# Designing a minibinder against GemA

The target is the GemA protein from Methylococcaceae.

Target sequence: MQQSSKFDRKKHLQLLAIGKQQLGWDDEFYRGIWLPLRGARPDADRRYSAATLDDGQLRAALEEMRRQGFKPAAKSAGSRKLADDAQSKKIRALWLQLHKTGKVRDPSEAALARWIAGQFKTSSGIEALQWISREQASRIIEQLKKWLDR

Starting binder: DEEEERQAFLDLLAYSLIEIARRNGITDPGDMADRRSLVREVFKDSFVTEDDVDAIVAAFRRALA

All structures and effects on binding described here come from computer prediction rather than laboratory measurement.

## Mutant 1

Q: How does a binder carrying D52R and A63L compare with the starting design?

A: Its predicted affinity falls short. In helix 3, binder D52 forms a salt bridge with target K10, while A63 only grazes target L82. The mutant cannot be placed reliably. Arginine may repel K10, but either replacement could be responsible.

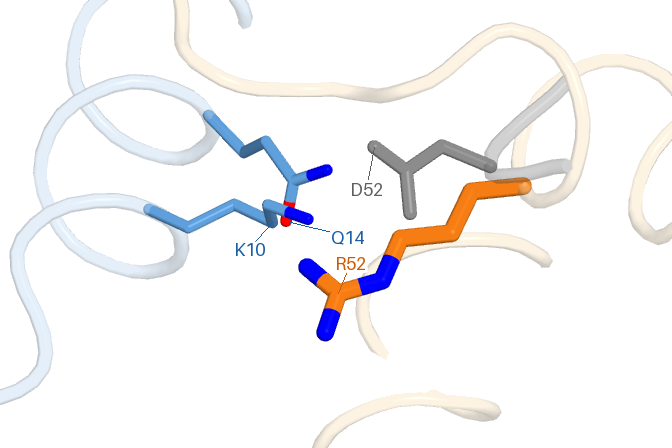
D52R overlaid on the earlier pose, with the old side chain gray, the new one orange, and target K10 and Q14 blue. The close-ups each come from a single predicted structure, whose polar contacts are dashed; some don't hold up in repeat predictions, and the text doesn't count them.

## Mutant 2

Q: Do I18L and D45Y improve binding, or are they a liability?

A: They are a predicted liability. Binder I18, in helix 1, rests against target L82 and W131, and loop residue D45 pairs with target R31. Tyrosine lacks the charge for that pairing, but with no dependable pose the cause stays open.

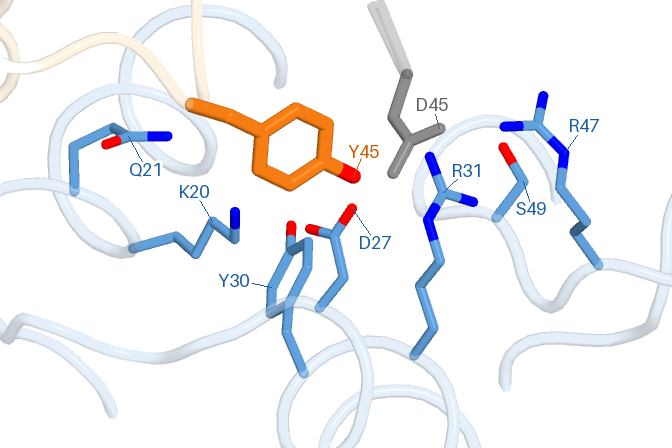
D45Y overlaid on the earlier pose, near target D27, R31 and R47.

## Mutant 3

Q: Do L12D and K44E tighten or loosen the modelled complex?

A: They tighten it, and both are carried forward. In helix 1, binder position 12 trades contact with target A73 for a hydrogen bond to the target's K75 backbone, which leucine's side chain cannot make. Loop position 44 reverses charge and switches its salt bridge from target D27 to R31. The binder also shifts, its Y15 reaching target R80 and its R23 bonding to the target's Q21 backbone, so the gain may have several sources.

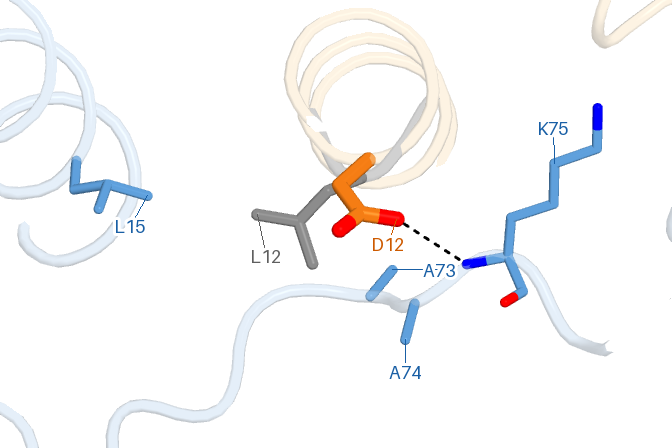
L12D beside target L15, A73, A74 and K75.

## Mutant 4

Q: Do I20Q and P29F leave affinity intact?

A: No, predicted affinity drops far below that of the best design so far. Binder I20, in helix 1, lies against target Q21, and loop residue P29 against target W131. No trustworthy complex emerges. Glutamine may weaken nonpolar packing, or losing proline may loosen the loop.

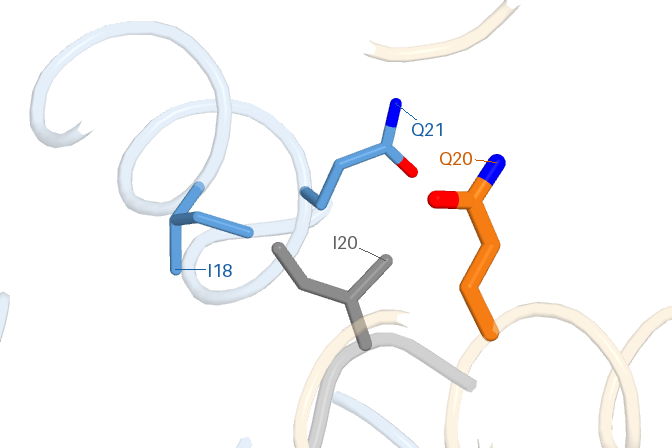
I20Q beside target I18 and Q21.

## Mutant 5

Q: What is the likely effect of F43I?

A: A loss in predicted binding. Binder F43, in helix 2, covers Q14, A17 and I18 on a target helix. Isoleucine keeps Q14 and I18 but misses A17. Although binder I20 gains contact with target I18, the broad aromatic ring appears to fill this surface better.

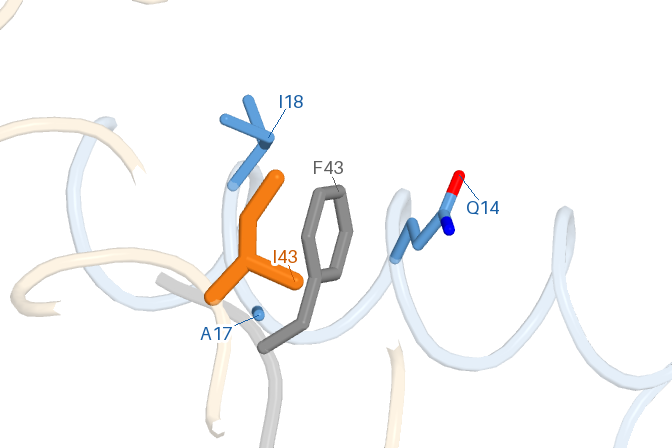
F43I beside target Q14, A17 and I18.

## Mutant 6

Q: True or false: F9Y with D11A boosts affinity.

A: False; predicted affinity falls sharply. In helix 1, binder F9 nestles against target K11 and L15, while D11 has no lasting partner. The mutant's placement is uncertain. Tyrosine's hydroxyl may suit this patch poorly, though its effect is not isolated.

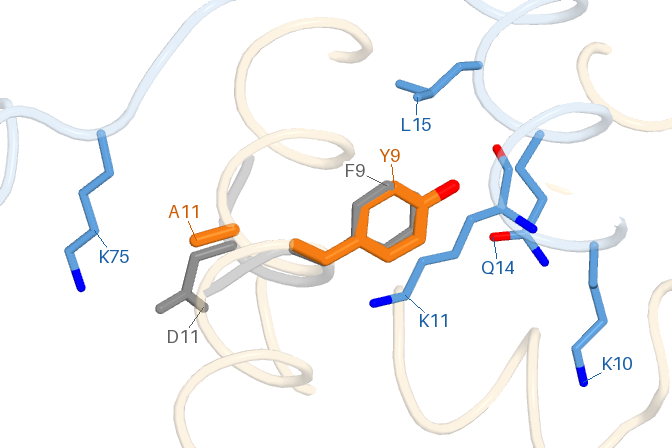
F9Y and D11A overlaid on the earlier pose, near target K11, Q14, L15 and K75.

## Mutant 7

Q: How does S16W with F43S compare with the best design so far?

A: It falls far short in predicted affinity. Binder S16, in helix 1, sits against target I18, which binder F43 also covers. No convincing pose results. Tryptophan may crowd the site, while serine at 43 removes the ring that mutant 5 suggests is useful.

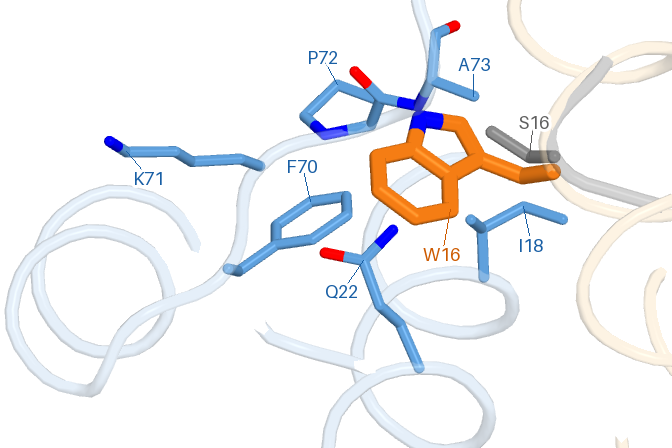
S16W overlaid on the earlier pose, near target I18, Q22 and F70.

## Mutant 8

Q: Does I20L help binding or hinder it?

A: It is predicted to hinder it severely. Binder I20 meets target Q21, whereas leucine yields no reliable arrangement. The two side chains are similarly large and nonpolar, so isoleucine's branching near the backbone probably matters.

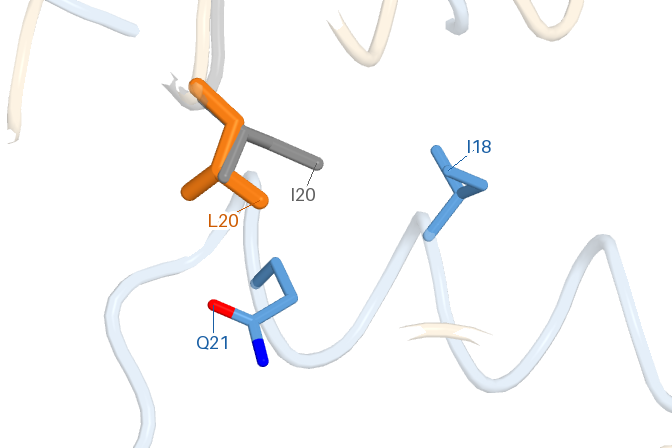
I20L overlaid on the earlier pose, near target I18 and Q21.

## Mutant 9

Q: In the model, does F47E tighten or loosen the complex?

A: It tightens the modelled complex and joins the best design so far. Binder loop residue F47 leans on target L13. Glutamate keeps that contact and adds a salt bridge to target R9, which plausibly outweighs a lost hydrogen bond between binder R23 and the target's Q22 backbone.

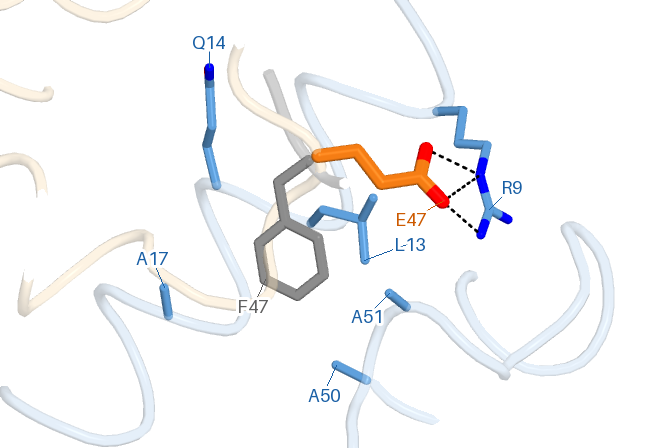
F47E beside target R9, L13 and A51.

## Mutant 10

Q: Does affinity survive I18V and I56A?

A: No, computed affinity drops steeply. Binder position 18 still touches target W131 and adds E127, while position 56, in helix 3, loses a faint contact with target Q14. The binder shifts, and its L13 and L17 leave target I18. The smaller side chains may undermine the packing that positions its helices.

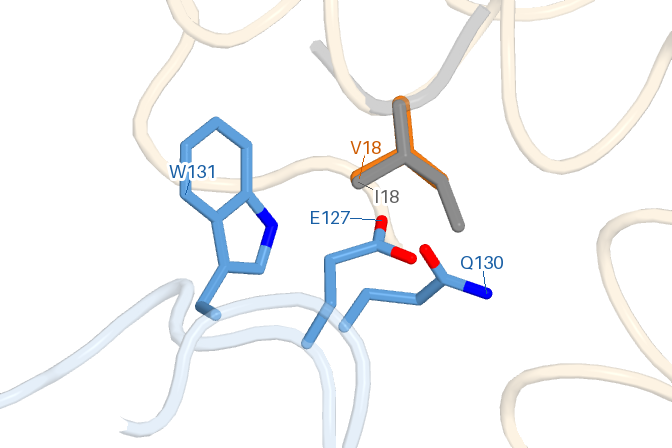
I18V near target E127, Q130 and W131, with the old binder overlaid on the new pose.

## Mutant 11

Q: What should we expect from R22Y and V42H?

A: A large loss in predicted binding. Binder R22, in helix 1, touches target W131 and hydrogen-bonds to its backbone; tyrosine does neither. Position 42, in helix 2, keeps contact with target Q21. The pose shifts and binder I18 and P29 also leave W131, but neither replacement can be blamed alone.

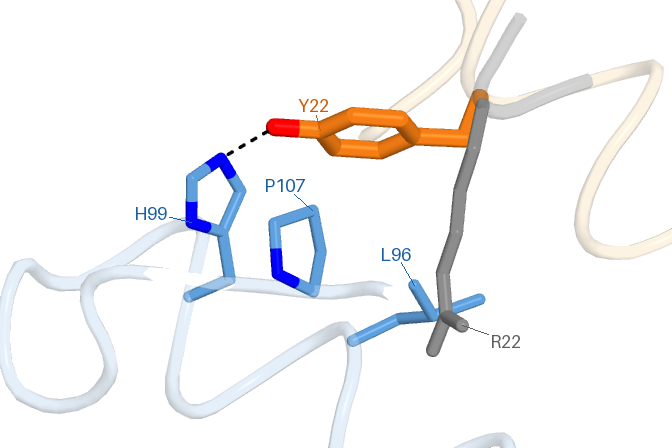
R22Y near target L96, H99 and P107, with the old binder overlaid on the new pose.

## Mutant 12

Q: True or false: D1S with D34A raises affinity.

A: True, predicted affinity rises, and both replacements are kept. Neither binder position, at the chain's start or in helix 2, steadily touches the target before or after. The pose shifts: binder E47 settles against target R9, while binder I18 and R22 leave target W131. These contacts do not clearly explain the gain.

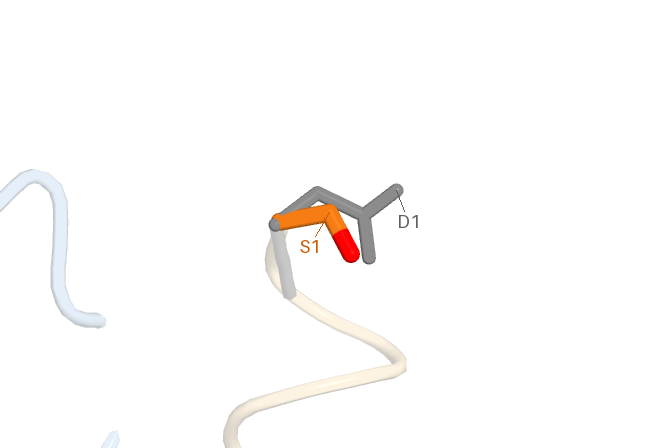
D1S, with the old binder overlaid on the new pose and no target residue close enough to draw.

## Mutant 13

Q: How does L13E with D45E measure up to the best design so far?

A: Its predicted affinity is far lower. Binder L13, in helix 1, presses against target Q14, and D45 pairs with target R31. The mutant has no dependable pose. D45E preserves the charge, so placing a charge at position 13 is the likelier, though unproven, cause.

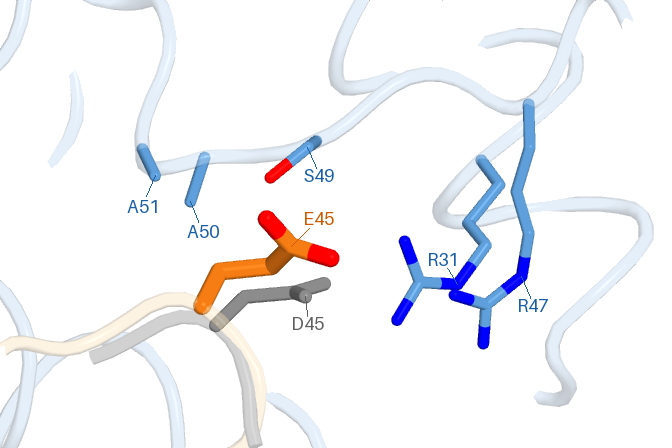
D45E overlaid on the earlier pose, near target R31, R47 and S49.

## Mutant 14

Q: Are E2Q and E5N an improvement or a liability?

A: Neither; they are about neutral for predicted binding and are not kept. Both sit early in binder helix 1, without stable target contacts before or after, which probably explains why their charges matter little.

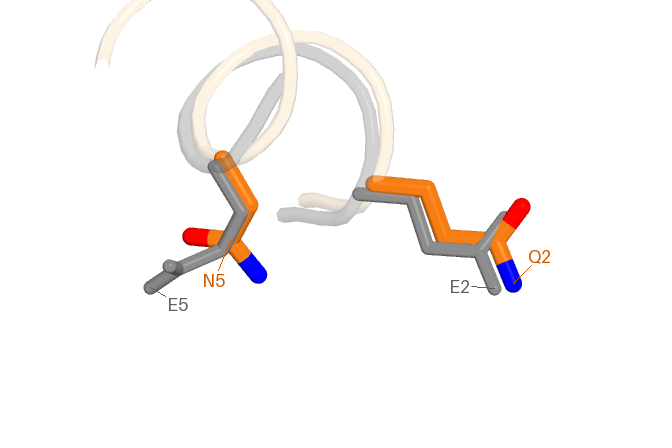
E2Q and E5N, with the old binder overlaid on the new pose and no target residue close enough to draw.

## Mutant 15

Q: Do L13W and D45F tighten or loosen the modelled complex?

A: They loosen it greatly. Binder L13 contacts target Q14 and D45 pairs with target R31, but the new contacts cannot be assigned confidently. Tryptophan may be too bulky, and phenylalanine cannot form a salt bridge.

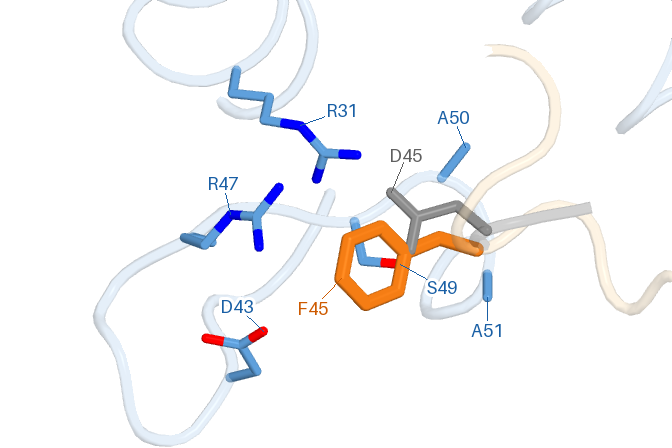
D45F beside target R31, R47 and S49.

## Mutant 16

Q: Do D45A and V48T leave affinity intact?

A: Yes, predicted affinity is about the same, and the best design so far stands. In the binder's loop, A45 loses the salt bridge to target R31, and E44 loses its bridges to target R31 and R47. Binder position 48 swaps packing against target Q14 for a hydrogen bond. Either that bond compensates, or the bridges contribute little.

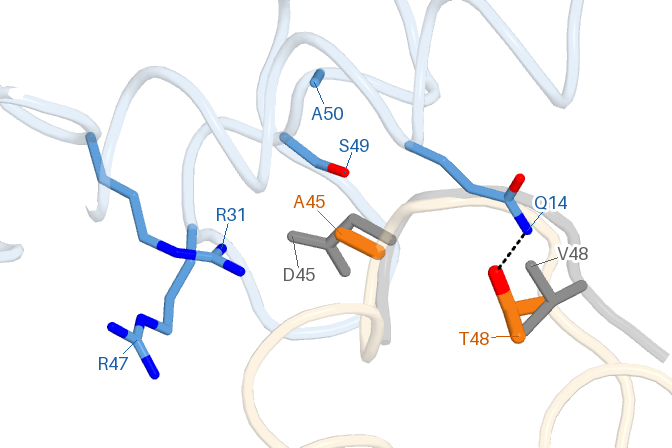
D45A and V48T beside target Q14, R31 and R47.

## Mutant 17

Q: What is the likely effect of F9A with F43I?

A: A heavy loss in predicted binding. Binder F9 covers target K11, Q14 and L15, and F43 covers target Q14, A17 and I18. Without these rings, no clear pose emerges. F43I alone costs less in an earlier background, suggesting that F9A adds to the damage.

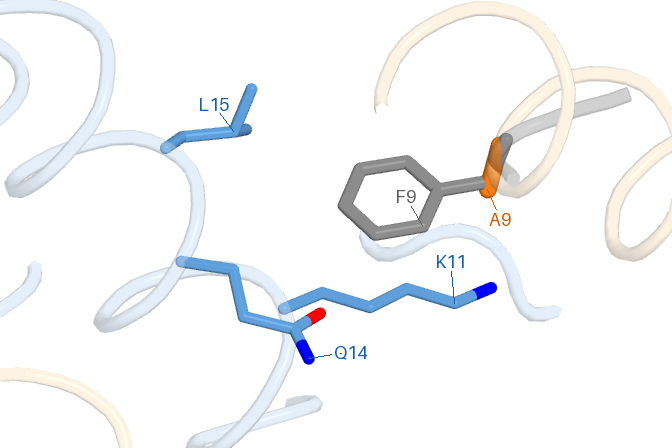
F9A overlaid on the earlier pose, near target K11, Q14 and L15.

## Mutant 18

Q: True or false: D12E with F43V boosts affinity.

A: False; predicted affinity goes down. Binder D12 touches target A74 and bonds to the K75 backbone, whereas the longer glutamate rests on target A73 in a shifted pose. Valine holds none of F43's target contacts. Either loss could explain the decline.

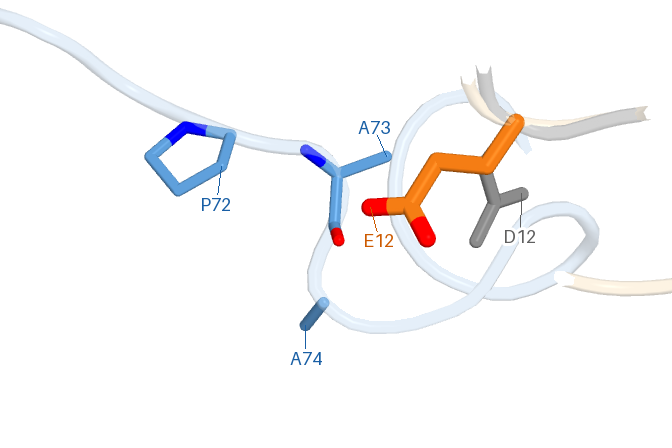
D12E near target P72, A73 and A74, with the old binder overlaid on the new pose.

## What the predictions favor

The best design overall is mutant 12, which carries D1S, L12D, D34A, K44E and F47E and is predicted to bind far better than the start.

Final sequence: SEEEERQAFLDDLAYSLIEIARRNGITDPGDMAARRSLVREVFEDSEVTEDDVDAIVAAFRRALA

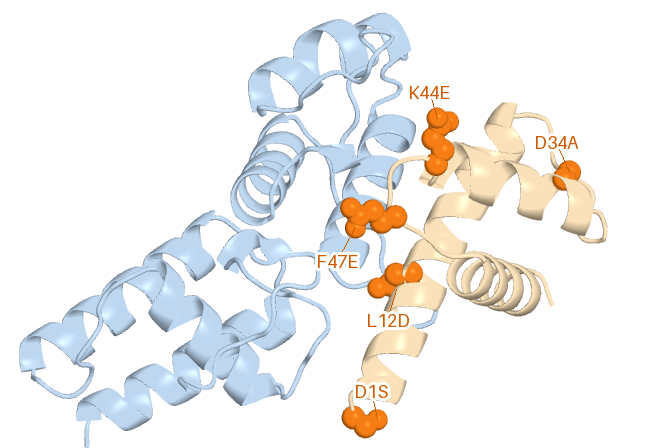
The final complex, with the target pale blue, the binder pale orange and side chains that differ from the start as orange spheres.

The predictions favor a closely fitted, mostly nonpolar face against the target helix that carries K11 through Q22. The clearest evidence, from single replacements, supports binder phenylalanine at 43 and isoleucine at 20. Paired replacements and contacts also support keeping binder F9, leucines at 13 and 17, and a small residue at 16.

Around this face, acidic side chains suit the target's basic residues and exposed backbone. Binder E47, facing target R9, is the one individually isolated gain. Binder D12, at the target's K75 backbone, and E44, at target R31 and R47, are favored as a pair, and binder D52 appears worth keeping opposite target K10. The salt bridges at binder 44 and 45 can be spared, at least alongside T48, and the best design makes no steady contact with target W131.

The predictions argue against shrinking the aromatic anchors, adding bulk or charge to the packed face, and assuming that a replacement as modest as isoleucine to leucine is harmless.